Student: The target is a rhodanese-related sulfurtransferase from Thioalkalivibrio.

Target sequence: MNPPILLLWCLLALTVATADADDDYRAPESIADTTRIDADDAWRLFREGVPFVDVRLAADYRAGRIPGAINLTIMRDADDPRNRFTREALLEVAGGRDRPVVLYCNEFDCWRTEAAIRRALEWGFDDLHYFPGGYPEWSRRNYPFE

Starting minibinder: MPFEEAARRLYERAARRFEEVEDRQERERAIAAAIAERLRNGEGSPELRLAREYVRRRYPSYNGFDPEDIAILIVYRFSR

The predicted pose of the binder on its target:
Amino acid sequence: MNPPILLLWCLLALTVATADADDDYRAPESIADTTRIDADDAWRLFREGVPFVDVRLAADYRAGRIPGAINLTIMRDADDPRNRFTREALLEVAGGRDRPVVLYCNEFDCWRTEAAIRRALEWGFDDLHYFPGGYPEWSRRNYPFE
Amino acid sequence: MPFEEAARRLYERAARRFEEVEDRQERERAIAAAIAERLRNGEGSPELRLAREYVRRRYPSYNGFDPEDIAILIVYRFSR
Repeated sequence: MNPPILLLWCLLALTVATADADDDYRAPESIADTTRIDADDAWRLFREGVPFVDVRLAADYRAGRIPGAINLTIMRDADDPRNRFTREALLEVAGGRDRPVVLYCNEFDCWRTEAAIRRALEWGFDDLHYFPGGYPEWSRRNYPFE
Repeated sequence: MPFEEAARRLYERAARRFEEVEDRQERERAIAAAIAERLRNGEGSPELRLAREYVRRRYPSYNGFDPEDIAILIVYRFSR
């Protein structure tokens, strides 16, 4: 009597397994309790000495980055050994949870910026600058890069 | 290179003035302000001219090089 019930449970499990696919991701226009910025806003913050955190993979960071940015790669699983985006690392970069910091990735199809912002909010950071246009938007404005 | 060396020396002289500032961001802003002031006031200085040229060559996509921009870029290059 279990095979029909087991097949039904397996089908239900399959219908629940449709997770968020990266190919369909779009960064939200804003995130509550943060300041959404564009590249011109980012340039103003850069000139003020506000630290920038690059949450991309290390290879992307090595290929080109906003000058002075610190690479804290975020992985979907915080326990992934490649995950460098931790509360302690962000505290070190920002200098405190009440200090301003910019988080950025590639463009609007990069899930990493939103993920980093939401983790930082959970950790009690309260002066987050959400830069979803990221490095490509910065580059299109011809701002300095390394 | 003479350009990079001039920019490095400019940074190092300014940085020595603020060694005792414990907060990194405050220290970096103070260094940048000191460099920017030197750049505004140092007409004809060979070292300052070479340092400006270093920044221009290092960041060729950027064309807005007021003294504050040059200063912060020098700070980020040599402090990080």

All structures and effects on binding here are a model's predictions, plausible perhaps, but not measurements.

What does the first step, D66W in the binder, do?

Tutor: It is predicted to weaken binding. D66, in a loop, forms a salt bridge with the target's R47. Tryptophan has no charge to offer and finds no lasting contact in exchange. The starting design remains the running best.

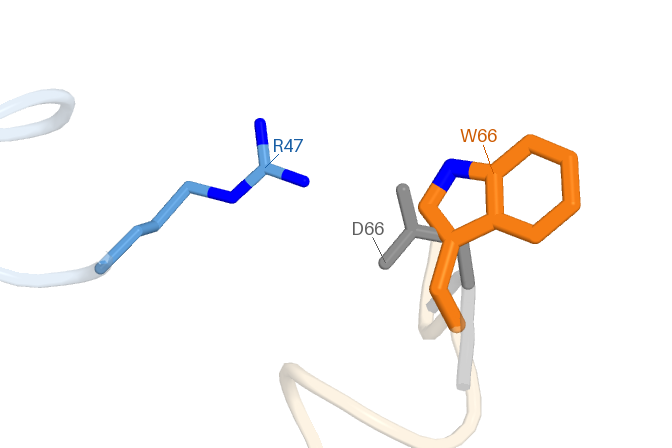
D66W beside target R47, with the old side chain gray, the new one orange and the target blue. Throughout, dashed lines are the polar contacts of just the one model drawn; the description keeps to bonds found in a majority of the models.

Student: What about I72E+L73F+R80P?

Tutor: Predicted binding is far weaker. In helix 4, I72 grazes target F46 and L73 rests against F46, P67 and P144, while R80 hydrogen-bonds to the target's G68 backbone. The variant cannot be placed reliably, so disruption of that nonpolar patch is only a guess.

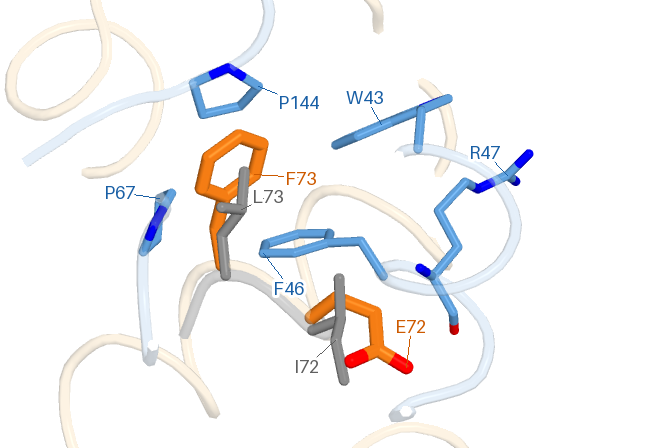
L73F and I72E, overlaid on the earlier pose, near target F46, P67 and P144.

Student: And R24M+S61Q+R80M?

Tutor: This is expected to be a much weaker binder. The arginines hydrogen-bond to the target backbone at V93 and G68, and S61 touches target F145. Methionine side chains cannot donate such bonds, but with no trustworthy pose the cause stays open.

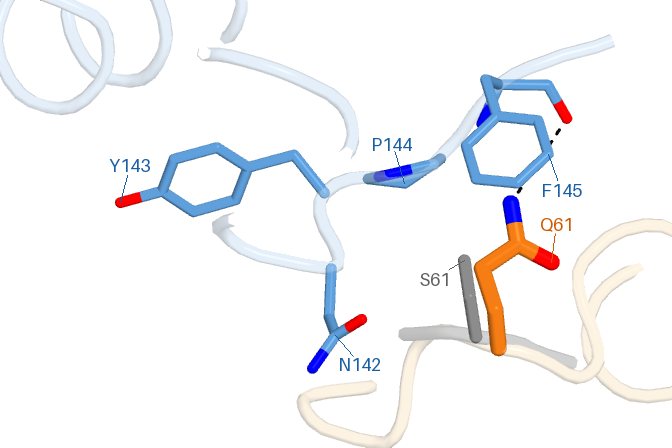
S61Q near target N142, Y143, P144 and F145.

Student: How does Y62N+D69P+Y76N fare?

Tutor: It is predicted to bind far worse, and its placement is uncertain. Y62 originally lies against target W43, Y143 and P144, D69 pairs with R47, and Y76 contacts F46 and G68. Losing two rings and a charge could matter, as could proline in helix 4.

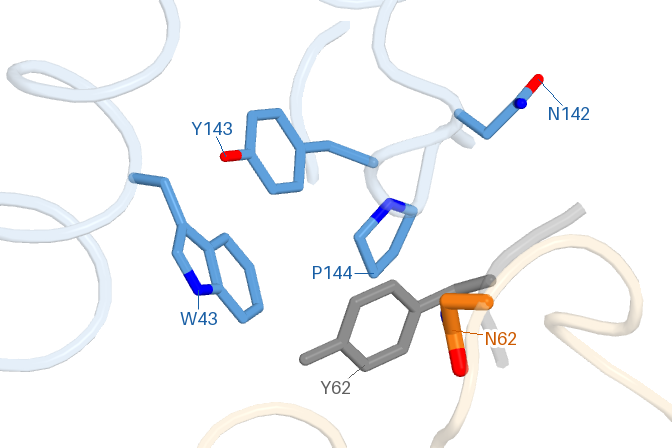
Y62N, overlaid on the earlier pose, near target W43, Y143 and P144.

Student: What if the only substitution is Y62F?

Tutor: It is predicted to be tolerated, with little change. Phenylalanine keeps the loop's contacts with target W43, Y143 and P144, suggesting that the hydroxyl is dispensable. The starting design stays.

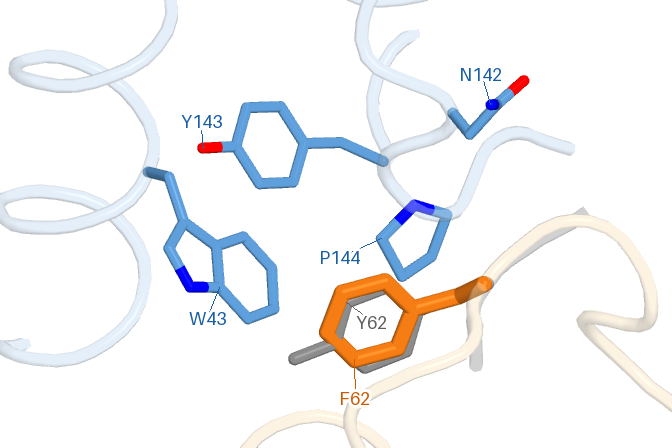
Y62F beside target W43, Y143 and P144.

Student: And Y76R?

Tutor: That is predicted to strengthen binding, and it becomes the running best. Arginine keeps the packing and backbone hydrogen bond with target F46, adds a bond to the V50 backbone, and touches G49 instead of G68. Its several donors probably suit these backbone carbonyls. Elsewhere, binder Q25 gains contact with target P100 and I72 with R47, while R80 loses its bond to G68.

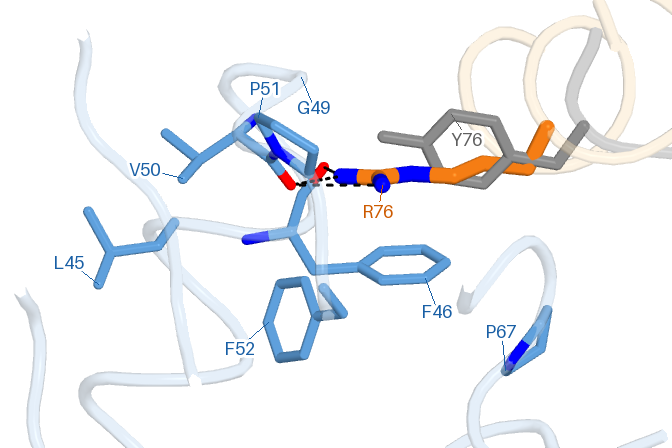
Y76R near target F46, G49 and V50.

Student: What does A7P+R49E+G64S do on that background?

Tutor: Predicted binding is about the same, so these are not kept. The positions, in helix 1, helix 3 and a loop, have no consistent target contact before or after. Binder R24 gains a salt bridge and backbone hydrogen bond with target E92, without evident net benefit.

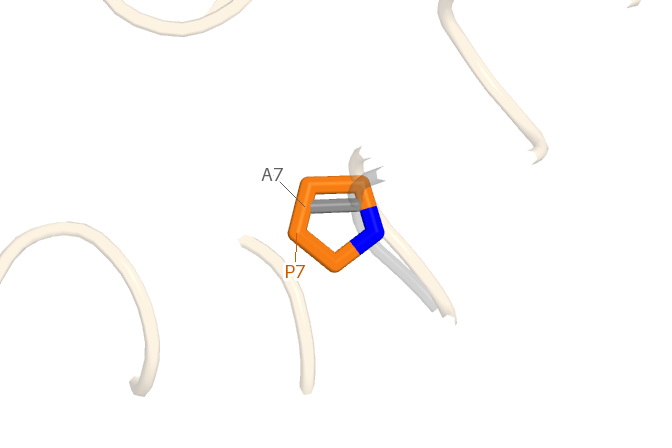
A7P, with no target residue close enough to show.

Student: What about Q25L?

Tutor: It is predicted to bind worse. From helix 2, Q25 hydrogen-bonds to the target backbone at A94 and P100 and nestles against P51 and P100. Leucine touches G49 and P100, but that apparently cannot replace the amide's bonds, even with binder R80 now reaching target I70.

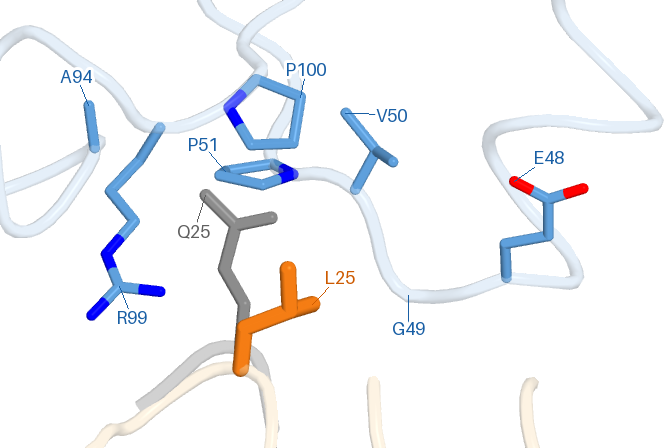
Q25L among target G49, P51, A94 and P100.

Student: And D23S+E28D+R76F?

Tutor: The combination is predicted to be very damaging. S23 loses the salt bridge to target R99, and D28 loses a glancing contact with G49. F76 still lies against the target but lacks arginine's bonds to F46 and V50. Binder Q25 loses its backbone bonds too, so several polar losses may share the blame.

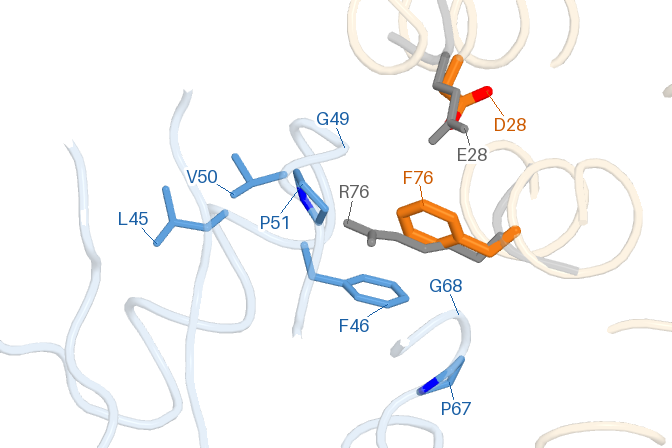
R76F and E28D near target F46, G49, V50 and G68.

Student: How does R49E+S61N+Y62F compare?

Tutor: It is predicted to bind better and becomes the running best. S61 only brushes the target, whereas N61 hydrogen-bonds to the backbone of N142 and Y143 and leans on F145. F62 preserves the ring contacts, and E49 stays off the interface. Asparagine's longer reach is a plausible explanation, though no step tests it alone.

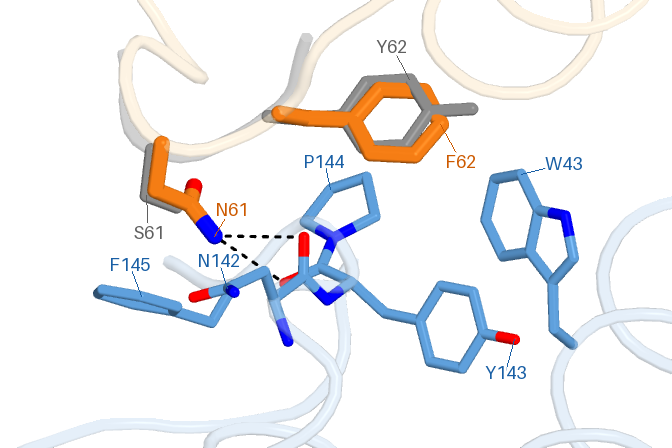
Y62F and S61N beside target W43, N142, Y143 and F145.

Student: What happens with Q25E+N61G+D69E?

Tutor: Predicted binding is much weaker. E25 gains a salt bridge with target R99, and E69 retains the one with R47, but positions 25 and 61 both lose their bonds to the target backbone. The extra charge pair seems a poor trade for those amides.

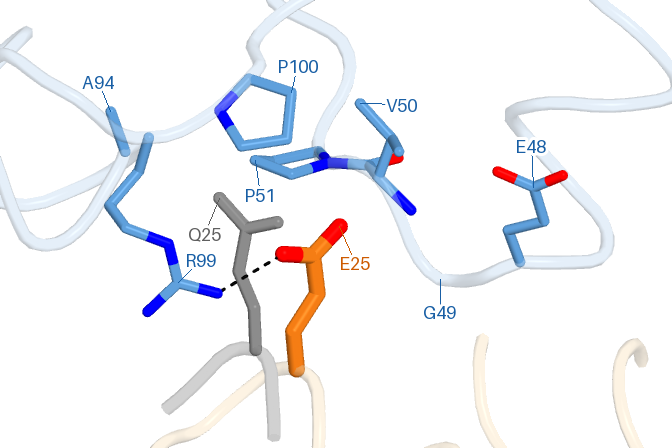
Q25E near target G49, A94, R99 and P100.

Student: And V55L?

Tutor: It is expected to be a weaker binder. Neither side chain at this helix 3 position steadily touches the target, so direct contacts don't explain it. Binder L73 loses contact with target P67, perhaps because the larger leucine shifts the binder's own packing.

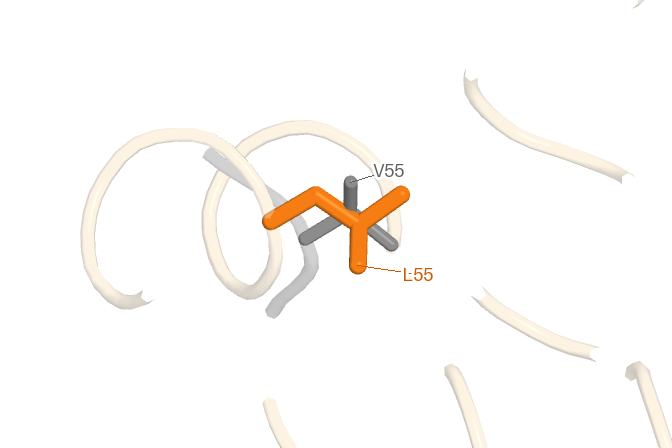
V55L, with no target residue near enough to draw.

Student: What about N61W+D66Q+I72N?

Tutor: This is predicted to weaken binding greatly. W61 spreads over target N142, P144 and F145 but loses the bond to Y143. Q66 gives up the R47 salt bridge, and N72 exchanges packing against F46 and R47 for a backbone bond to F46. The lost charge echoes D66W, though any of the three could contribute.

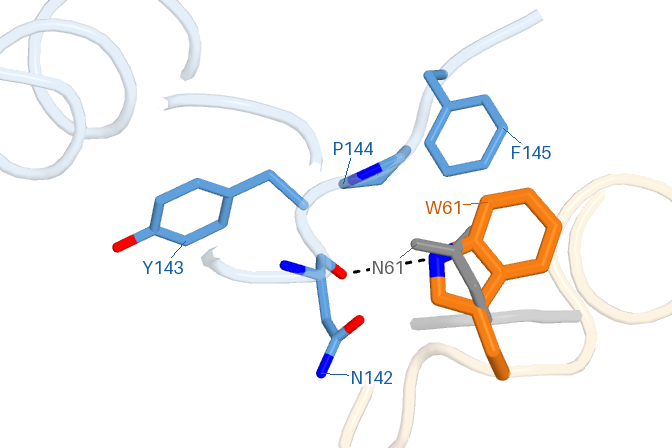
N61W beside target N142, Y143, P144 and F145.

Student: What does Y59F do?

Tutor: It is predicted to be damaging. This loop residue's ring still meets target P67, P144 and F145, but the hydrogen bond to E146 disappears. Unlike the hydroxyl at position 62, this one has a target partner and appears to matter.

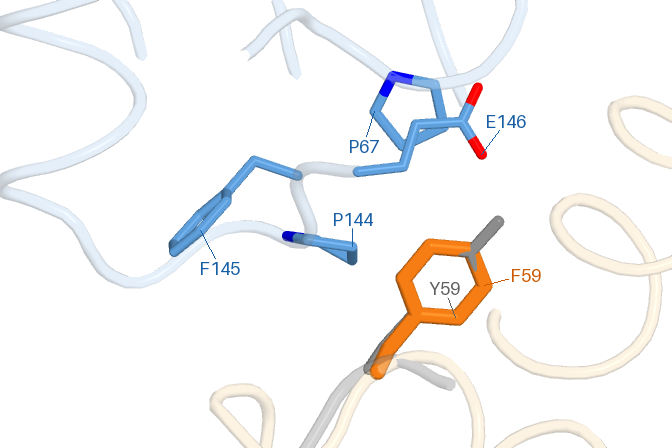
Y59F near target P67, P144, F145 and E146.

Student: And G64S+F65E+I72V?

Tutor: Predicted binding is stronger, making this the running best. Loop positions 64 and 65 have no stable target contact before or after, and the smaller V72 sits against target F46 and R47 as isoleucine does. The contacts leave the gain unexplained.

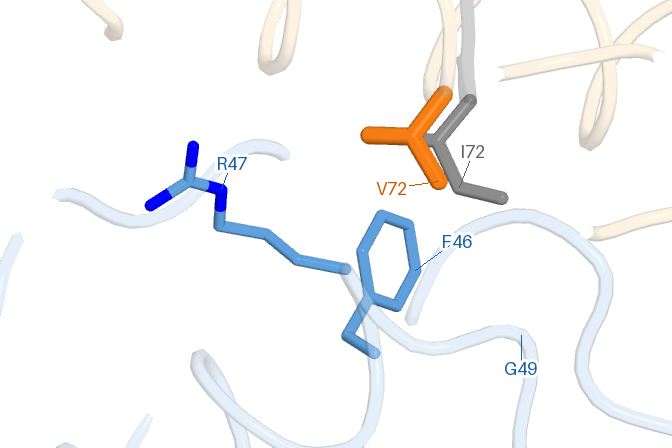
I72V beside target F46, R47 and G49.

Student: How about Y59E+L73F+R76E?

Tutor: It is predicted to bind far worse, with no dependable pose. Y59E removes a ring and puts negative charge where target E146 would be near, while R76E removes the donors for the F46 and V50 backbone. L73F might crowd target F46 and P144, but these effects cannot be separated.

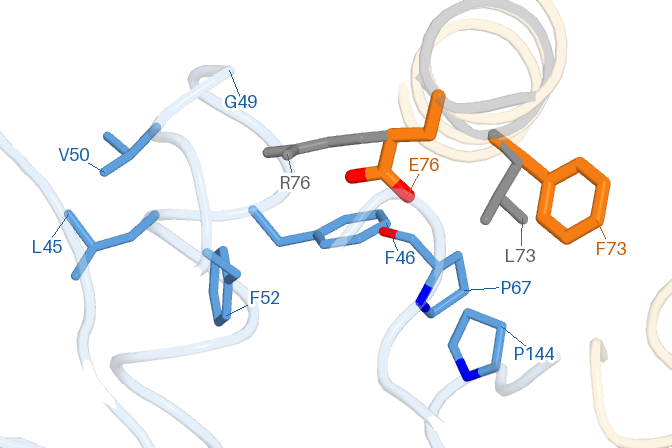
R76E and L73F, overlaid on the earlier pose, near target F46, V50 and P144.

Student: Which design is best overall?

Tutor: The one carrying Y76R, R49E+S61N+Y62F and G64S+F65E+I72V. It is predicted to bind far better than the start, with a confidently modelled interface.

Final sequence: MPFEEAARRLYERAARRFEEVEDRQERERAIAAAIAERLRNGEGSPELELAREYVRRRYPNFNSEDPEDIAVLIVRRFSR

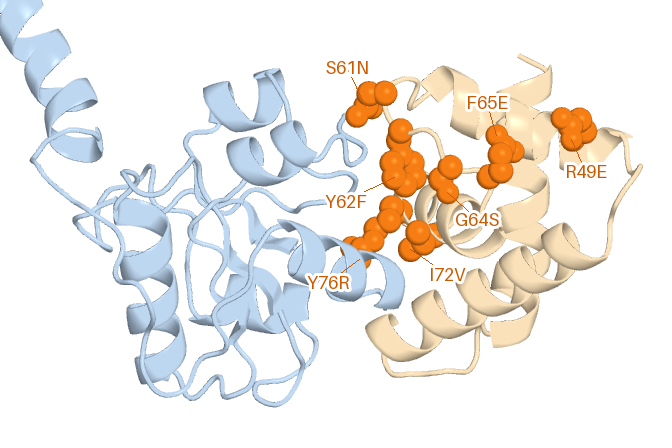
The final complex, with the target pale blue, the binder pale orange and side chains that differ from the start as orange spheres.

Student: So what does this target want from a binder?

Tutor: The predictions favor side chains that hydrogen-bond to its backbone: arginine at binder position 76 for target F46 and V50, glutamine at 25 for A94 and P100, and probably asparagine at 61 for N142 and Y143.

They also favor covering its aromatic and proline surfaces. Position 62 accepts phenylalanine or tyrosine, while 59 prefers tyrosine, whose hydroxyl reaches target E146. Aliphatic V72 and L73 cover target F46. Complementary charges complete the interface: binder D66, E68 and D69 pair with target R47, D23 with R99, and R58 with E146.

The predictions argue against trading those hydrogen bonds or the D66 salt bridge for hydrophobic bulk, and against leucine at 55. Phenylalanine at 73 and polar residues at 72 are also suspect, though they appear only alongside other substitutions.